Designing a nanobody against Csm2

The target is the CRISPR system Cms protein Csm2 from Mogibacterium, or possibly one domain of it.

Target sequence: MARLNNLNFADEANKVIKSMIRLDKKGNPSIKLTTSKIRNMLTLTNNLYNSLIKIKGDTLPEEIISNIQYLKMKFAYEAGREKTVREFIEKAKLMNSIEEVGNNKAQALIFCKYMEALVAYHRFHGGKDK

Starting nanobody sequence: QVQLVESGGGLVQAGGSLRLSCAASGSTYIFQLMGWYRQAPGKQRELVAAIYGDDITKYADSVKGRFTISRGNAKNTVYLQMNSLSVEDTAVYYCAAARWYYTRDGDTRVPEYYWGQGTQVTVSS

The two are predicted to dock like this:
């Protein structure tokens, strides 16, 4: 049973972003992950989303599964580049969540919605561009 | 207009306890960030404890383990349980709350801070 579904993806995203909030010595909240970094991750998943909405049926063709392998590679690359992105990928369980997609179109769509929700809550809780 | 009202201050002997309460009124907004600050005579206002949401907290090192911040059941209510008080805890204690909103352009987040009038805590030796 996949961890994310249509009933929980937004709440899970909110929990992840809240787990990244720190209060400084003056009591002010901050999130180290910047808006530009999380939006870069969203851009990677938007390409997947755009491919998914064109598919008829409930399963993924091999070319989409191949694109998911490439997305996994891009996540690993970004995690290797920057510590804050690595921590985000780990806390959000992005690798686990994308692996649970398998060949299931509905689950792939849920993953893309989850990424959108992460960006939305990052903005809600005060993610900064710089 | 938002108003924060503190209560629970007073005179207490060293080693004693007090519980401060604060409620915000005049807004339907639920403040994610609320906290307690204090100012002793001749010193700058300092953080005592802050809470974001229900469970993300920060304490000043000088009060850690002795003070506990918590949310109340009522909207925009916070408490500060103060145990093992010492003379160094004597100060005016202020409740604070903050909200953020984005400008119309959506790129700038602007904080807005609200402060209570303060409640005196005096610890006698």
């Amino acid at each position: 049973m996949a961890r994310l579904n249509n009933l929980n993806f937004a709440d899970e995203a909110n929990k992840v972003i809240k787990s990244m909030i720190r209060l400084d010595k003056k009591g002010n909240p901050s999130i180290k992950l910047t808006t530009s970094k999380i939006r870069n991750m969203l851009t990677l998943t938007n390409n997947l989303y755009n491919s998914l909405i064109k598919i008829k049926g409930d399963t993924l063709p091999e070319e989409i599964i191949s694109n998911i392998q490439y997305l996994k590679m891009k996540f690993a690359y970004e995690a290797g580049r920057e510590k804050t992105v690595r921590e985000f990928i780990e806390k959000a369980k992005l690798m686990n969540s994308i692996e649970e997609v398998g060949n299931n179109k509905a689950q792939a769509l849920i993953f893309c919605k989850y990424m959108e929700a992460l960006v939305a809550y990052h903005r809600f809780h005060g993610g900064k561009d710089k | 207009q938002v108003q924060l009202v503190e209560s629970g201050g007073g005179l207490v002997q060293a080693g004693g306890s007090l519980r401060l309460s604060c409620a915000a009124s005049g807004s339907t907004y639920i403040f994610q960030l609320m906290g307690w600050y204090r100012q002793a005579p001749g010193k700058q206002r300092e953080l005592v404890a802050a809470i974001y949401g229900d469970d993300i907290t920060k304490y000043a090192d000088s009060v850690k383990g002795r003070f506990t911040i918590s949310r109340g059941n009522a909207k925009n209510t916070v408490y500060l349980q103060m145990n093992s008080l010492s003379v160094e805890d004597t100060a005016v204690y202020y409740c604070a709350a903050a909200r953020w909103y984005y400008t119309r352009d959506g790129d700038t987040r602007v904080p807005e801070y609200y402060w209570g009038q303060g409640t005196q805590v005096t610890v006698s030796s």

All structures and binding effects described here are predicted by computer, and none has been measured in a laboratory.

1. Problem: The nanobody takes isoleucine in place of Leu33, threonine in place of Tyr52 and aspartate in place of Tyr102. Leu33 touches target Pro29; Tyr52 rests against target Ile21, Leu23 and Pro29 and hydrogen-bonds to His125; Tyr102 hydrogen-bonds to the backbone of target Arg123. Can these mutations be regarded as beneficial for engaging the target? Solution: No, they are predicted to be highly detrimental, and the starting design stays. No reliable binding arrangement emerges, perhaps because two contacting aromatic rings disappear together.

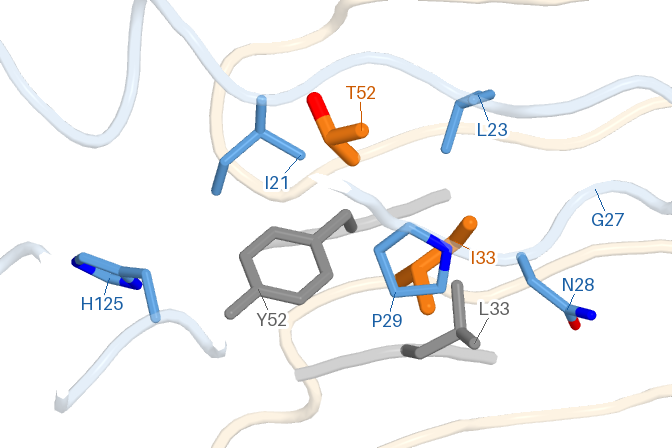
Threonine in place of Tyr52 and isoleucine in place of Leu33, with old side chains gray, new ones orange and target residues, including Pro29 and His125, blue. The close-ups each come from a single predicted structure, whose polar contacts are dashed; the text goes by what most predictions agree on, which may be fewer bonds.

2. Problem: This round puts isoleucine in place of Ala50, aspartate in place of Gly53 and glutamine in place of Gly106. Ala50 touches target Gly27, Gly53 has no steady contact, and the Gly106 backbone hydrogen-bonds to target Arg123. How would the interaction change? Solution: It is predicted to weaken greatly. The complex cannot be modelled with confidence; crowding of the target loop by isoleucine is one possible cause.

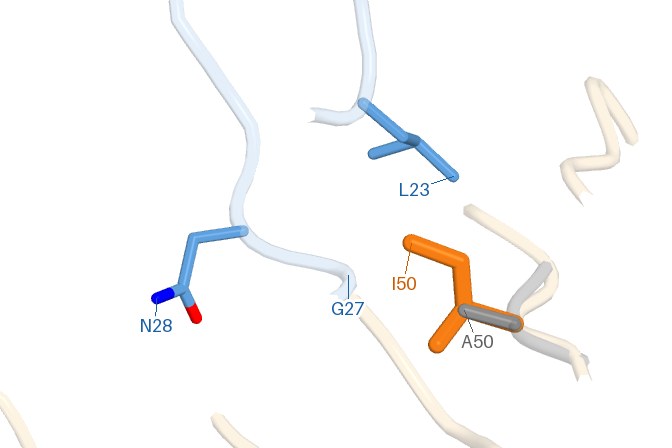
Isoleucine in place of Ala50, overlaid on the earlier pose near target Leu23, Gly27 and Asn28.

3. Problem: A variant has tryptophan in place of Ile51, which grazes target Leu23, and methionine in place of Ile56, which lies against target Lys18, Ile21 and Leu23. True or false: it would outperform the starting design in binding. Solution: False, it is predicted to underperform. Trp51 finds no steady partner, Met56 meets target Ser19, and the nanobody shifts. Its Leu47 leaves target Lys26 and Gly27 and its Tyr52 leaves target Pro29, losses that probably explain the decline.

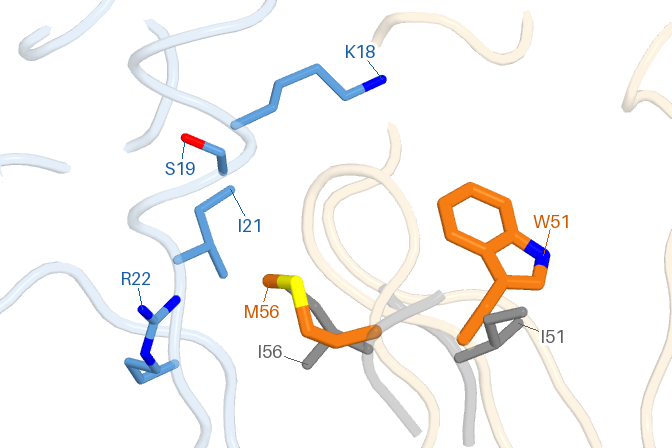
Methionine in place of Ile56 and tryptophan in place of Ile51 near target Lys18 and Ser19, with the old binder overlaid on the new pose.

4. Problem: This round puts phenylalanine in place of the nanobody's Tyr29 and methionine in place of Ala98. Neither original residue steadily touches the target. Is this something I'd regret ordering, binding-wise? Solution: No, predicted binding improves, and both mutations are carried forward. Met98 reaches target Pro29, while binder Leu33, Trp100 and Arg109 gain contacts with target Leu23, His125 and Phe124, respectively. The added packing plausibly outweighs the hydrogen bonds to target backbone that Tyr102 and Arg109 lose, though neither mutation is tested alone.

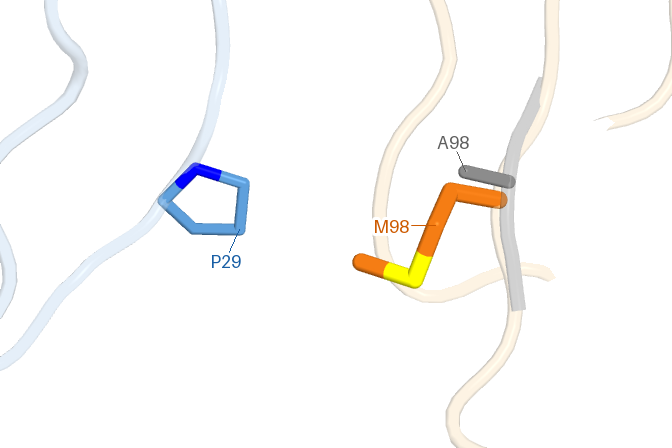
Methionine in place of Ala98 beside target Pro29.

5. Problem: A variant has tyrosine in place of Lys58, which touches target Leu23 and Asp24, and phenylalanine in place of Arg109, which touches target Phe124. Can this be regarded as beneficial for engagement? Solution: No, it is predicted to be far worse than the round 4 design. Tyr58 keeps only target Leu23, and Phe109 moves to target Gly126 and Lys128. Binder Tyr102 gains hydrogen bonds while Leu47 loses target Gly27, so the contacts do not readily explain so large a drop.

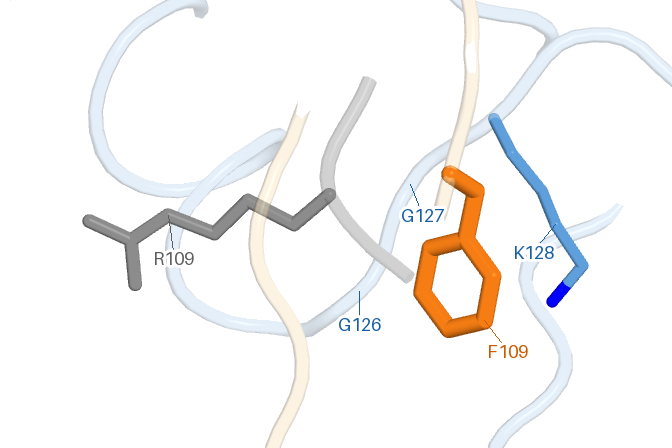
Phenylalanine in place of Arg109 near target Gly126 and Lys128, with the old binder overlaid on the new pose.

6. Problem: The nanobody takes tyrosine in place of Arg109, which rests on target Phe124, and isoleucine in place of Tyr113, which hydrogen-bonds to target Asn28. How would this change the interaction? Solution: It would be expected to weaken it sharply. No dependable pose is found. An isoleucine side chain cannot make that hydrogen bond, which may contribute.

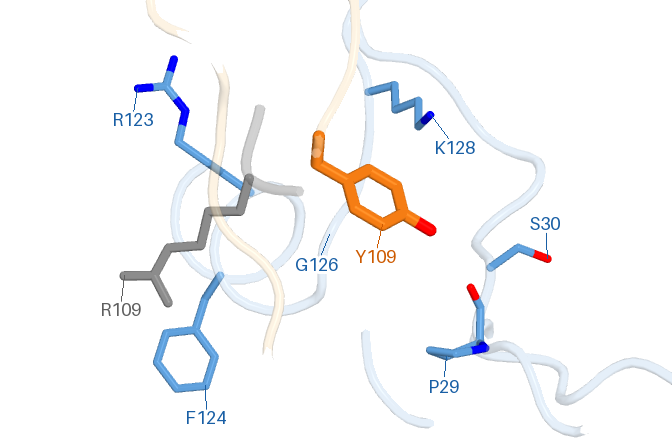
Tyrosine in place of Arg109, overlaid on the earlier pose near target Arg123, Phe124 and Gly126.

7. Problem: A variant has tyrosine in place of Gly106, aspartate in place of Thr108 and glutamate in place of Arg109. The Gly106 backbone bonds to target Arg123, Thr108 has no steady contact, and Arg109 touches target Phe124. True or false: it would outperform the best design so far. Solution: False, predicted binding falls far short. Tyr106 lies against target Arg123, Lys128 and Asp129, Asp108 finds no steady partner, and Glu109 forms a salt bridge with target Lys128. These gains may not offset losing the backbone bond and binder Ile56's contact with target Lys18.

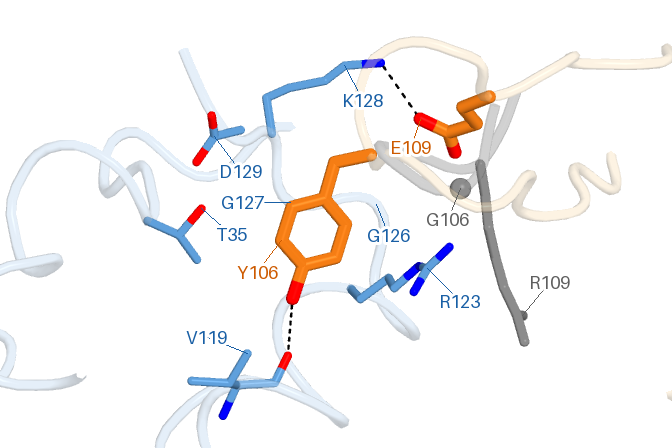
Tyrosine in place of Gly106 and glutamate in place of Arg109 near target Arg123 and Lys128, with the old binder overlaid on the new pose.

8. Problem: This round puts methionine in place of Thr57, which brushes target Leu23, and tryptophan in place of Lys58, which touches target Leu23 and Asp24. Would I regret ordering it? Solution: Probably; predicted binding gets worse. Met57 has no steady contact, Trp58 meets target Ile21 and Leu23, and binder Asp55 gains a salt bridge with target Lys18. However, binder Leu47 loses target Lys26 and Gly27, and Tyr52 loses target Leu23, suggesting that the added bulk disturbs nearby packing.

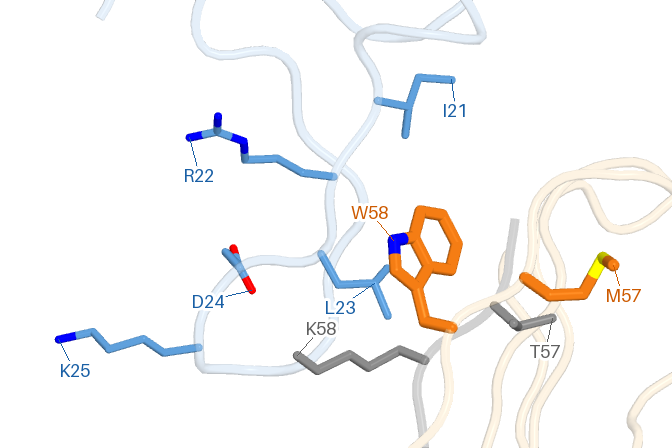
Tryptophan in place of Lys58 and methionine in place of Thr57 near target Ile21, Leu23 and Asp24.

9. Problem: The nanobody takes proline in place of Arg104, threonine in place of Gly106 and proline in place of Arg109. Arg104 has no steady contact, the Gly106 backbone bonds to target Arg123, and Arg109 touches target Phe124. Can this be regarded as beneficial? Solution: Yes, it is predicted to benefit binding, and all three mutations join those of round 4. Thr106 keeps the backbone bond, Pro109 rests against target Arg123 and Gly126, and Pro104 has no steady partner. Binder Tyr102 now touches target Phe124 and hydrogen-bonds to its backbone, although Tyr52 loses target Leu23. The prolines may stiffen the CDR3 loop, and shedding two arginines may ease repulsion from target Arg123 and Lys128.

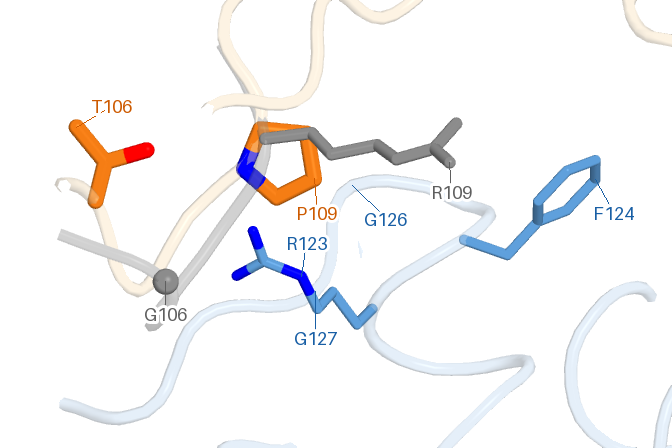
Proline in place of Arg109 and threonine in place of Gly106 near target Arg123, Phe124 and Gly126.

10. Problem: A variant has arginine in place of Gln32, arginine in place of Tyr52 and leucine in place of Trp100. Gln32 grazes target Phe124, while Tyr52 and Trp100 both have contacts that include target Pro29 and His125. How would the interaction change? Solution: It is predicted to become much weaker than in the round 9 design. No convincing complex emerges, possibly because both rings around target Pro29 and His125 are gone and positive charge is added near a basic surface.

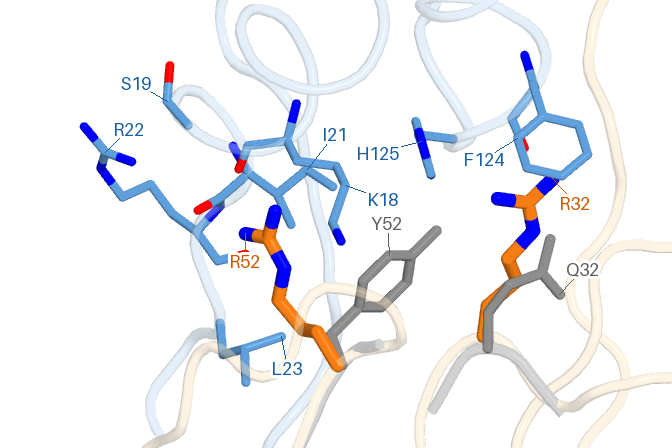
Arginine in place of both Tyr52 and Gln32, overlaid on the earlier pose near target Ile21, Phe124 and His125.

11. Problem: This round puts asparagine in place of Thr106, whose backbone bonds to target Arg123, and leucine in place of Pro109, which touches target Arg123 and Gly126. True or false: the variant would outperform the best design so far. Solution: False, it is predicted to bind far less well. Asn106 has no steady contact and Leu109 moves to target Pro29 and Ser30. Binder Tyr102 loses target Phe124, and Leu33 loses target Pro29, as if CDR3 has settled into a less suitable shape.

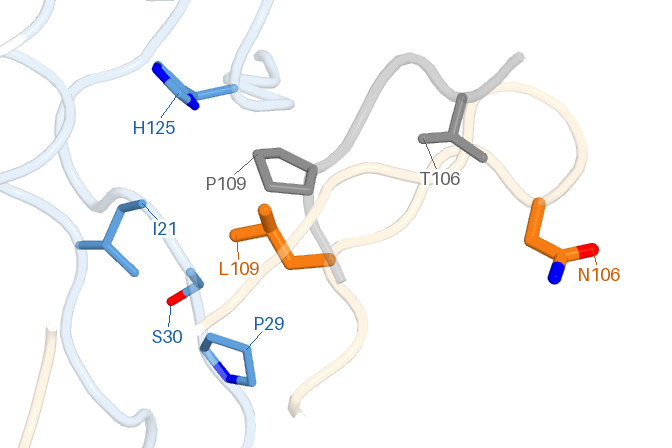
Leucine in place of Pro109 and asparagine in place of Thr106, with target Pro29 and Ser30 and the old binder overlaid on the new pose.

12. Problem: The nanobody takes valine in place of Leu33 and glutamate in place of both Asp107 and Pro109. Leu33 touches target Leu23 and Pro29; Asp107 bonds through its backbone to target Arg123 and sits near Asp129; Pro109 touches target Arg123 and Gly126. Is this an order I'd regret? Solution: Probably; predicted binding gets much worse. The pose is uncertain, but a shorter side chain at 33 and a looser CDR3 could both contribute.

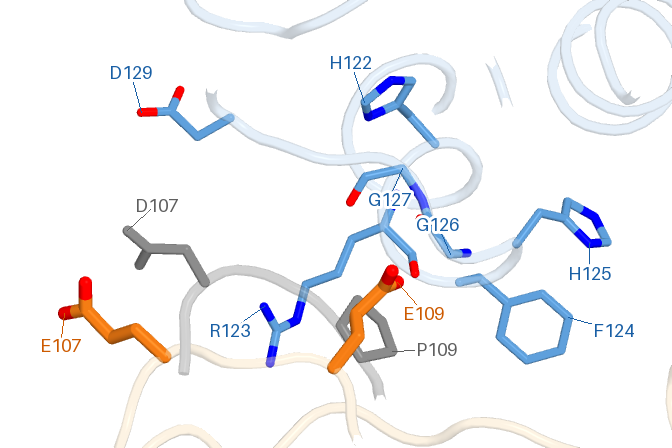
Glutamate in place of both Pro109 and Asp107, overlaid on the earlier pose near target Arg123, Gly126 and Asp129.

13. Problem: A variant has histidine in place of Leu33, which touches target Leu23 and Pro29, and glutamate in place of Asp55, which only brushes target Lys18. Can this be regarded as beneficial for engagement? Solution: No, it is predicted to be detrimental. His33 keeps target Pro29 and hydrogen-bonds to the Gly27 backbone, while Glu55 has no steady contact. Binder Gln32 and Trp100 gain contacts around target His125, but Tyr102 and Thr106 lose their bonds to target Phe124 and Arg123, apparently a poor trade.

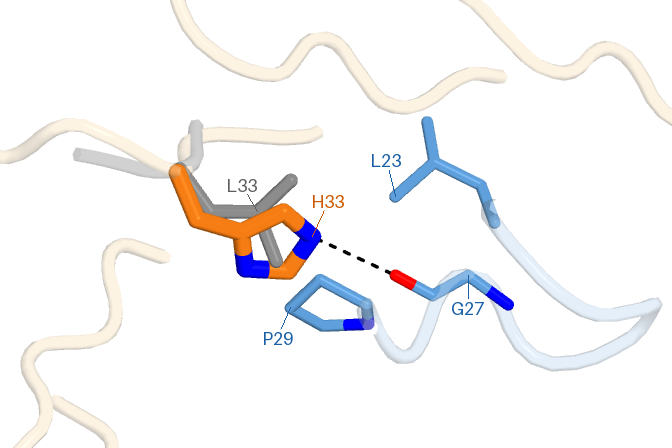
Histidine in place of Leu33 near target Leu23, Gly27 and Pro29.

14. Problem: This round puts leucine in place of both Ile56 and Lys58, and phenylalanine in place of Tyr102. Ile56 touches target Lys18, Ile21 and Leu23; Lys58 touches target Leu23; Tyr102 lies against target Arg123 and Phe124, bonding to the latter's backbone. How would the interaction change? Solution: It would be expected to weaken greatly. Most packing survives, but Leu56 misses target Lys18 and Phe102 lacks the hydroxyl for the hydrogen bond. Either loss may matter, as may the missing charge at 58.

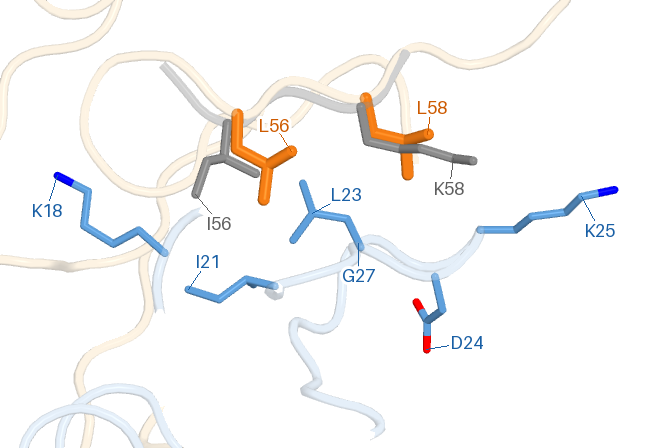
Leucine in place of both Ile56 and Lys58 near target Lys18, Ile21 and Leu23.

15. Problem: A variant has tyrosine in place of Trp100, glycine in place of Asp107 and valine in place of Pro109. Trp100 covers target Pro29, His125 and Gly126, while Asp107 and Pro109 both contact target Arg123. True or false: it would outperform the best design so far. Solution: False, it is predicted to underperform by a wide margin. It cannot be placed reliably on the target, perhaps because a smaller ring and a more flexible loop fit less snugly.

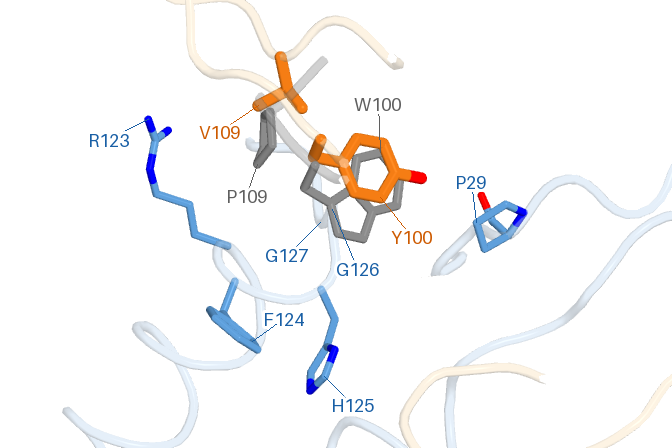
Tyrosine in place of Trp100 and valine in place of Pro109, overlaid on the earlier pose near target Pro29, Arg123 and His125.

16. Problem: The nanobody takes valine in place of Tyr52, which touches target Ile21 and Pro29 and bonds to His125, and serine in place of Asp107, whose backbone bonds to target Arg123. Would I regret ordering it, binding-wise? Solution: Probably; predicted binding drops steeply. Val52 reaches only target Leu23, and Ser107 merely grazes target Arg123 and Asp129. Any relief from removing a negative charge near Asp129 seems outweighed by the lost packing and hydrogen bonds.

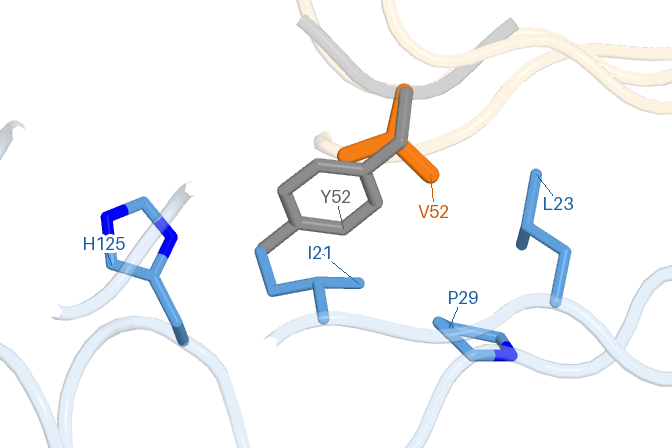
Valine in place of Tyr52 near target Ile21, Leu23, Pro29 and His125.

17. Problem: This round puts serine in place of Tyr52, isoleucine in place of Tyr102 and glutamate in place of Pro109. The tyrosines hydrogen-bond to target His125 and Phe124, respectively, and Pro109 touches target Arg123 and Gly126. Can this be regarded as beneficial? Solution: No, it is predicted to be severely detrimental. No trustworthy pose results, plausibly because both tyrosines' rings and hydroxyls vanish along with the proline's rigidity.

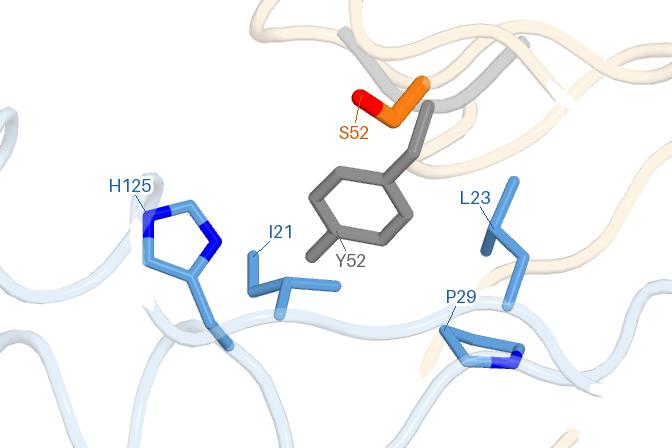
Serine in place of Tyr52, overlaid on the earlier pose near target Ile21, Pro29 and His125.

18. Problem: A variant has asparagine in place of Tyr52, glutamine in place of Thr103 and lysine in place of Asp107. Tyr52 contacts target Ile21, Pro29 and His125, and the other two bond through their backbones to target Arg123. How would the interaction change? Solution: It is predicted to weaken sharply. The arrangement is unresolved, but asparagine probably cannot fill the tyrosine's space, and lysine may repel target Arg123.

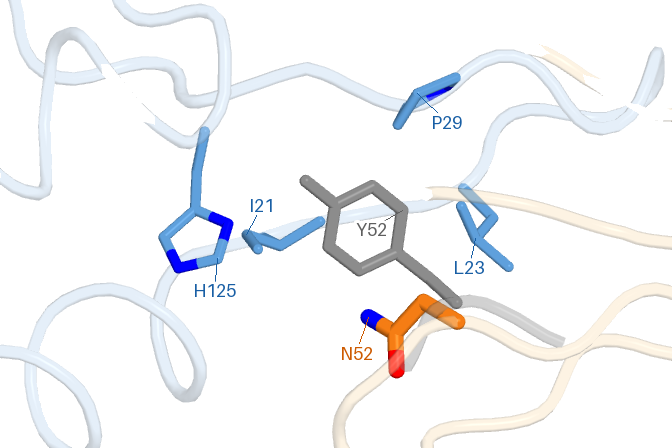
Asparagine in place of Tyr52, overlaid on the earlier pose near target Ile21, Pro29 and His125.

The best design overall comes from round 9 and is predicted to bind far better than the start. It carries phenylalanine in place of Tyr29, methionine in place of Ala98, threonine in place of Gly106, and proline in place of both Arg104 and Arg109.

Final sequence: QVQLVESGGGLVQAGGSLRLSCAASGSTFIFQLMGWYRQAPGKQRELVAAIYGDDITKYADSVKGRFTISRGNAKNTVYLQMNSLSVEDTAVYYCAAMRWYYTPDTDTPVPEYYWGQGTQVTVSS

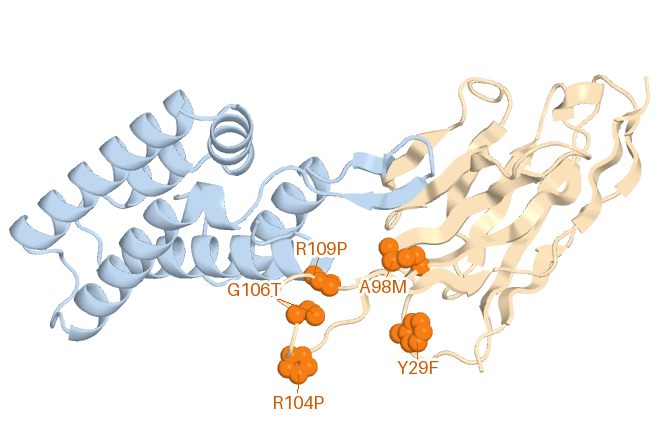
The final complex, with the target pale blue, the binder pale orange and side chains that differ from the start as orange spheres.

The predictions favor a binder that holds two stretches of Csm2 at once. Along target Lys18 to Pro29, they favor nonpolar packing from binder Leu33, Leu47, Ile56, Met98 and the long side chain of Lys58, with hydrogen bonds from Tyr37 and Tyr113. The aromatic binder residues Tyr52 and Trp100 bridge target Pro29 and His125. Along target Arg123 to Lys128, they favor tyrosine at binder position 102, proline at 109, and a CDR3 shape that offers the backbones of Thr103, Thr106 and Asp107 to target Arg123.

The predictions disfavor replacing those aromatic residues or Pro109, putting bulky rings at 58, and trading established contacts for a new salt bridge. Because every round combines mutations, these preferences are inferences about each position, and no single substitution is shown to be responsible.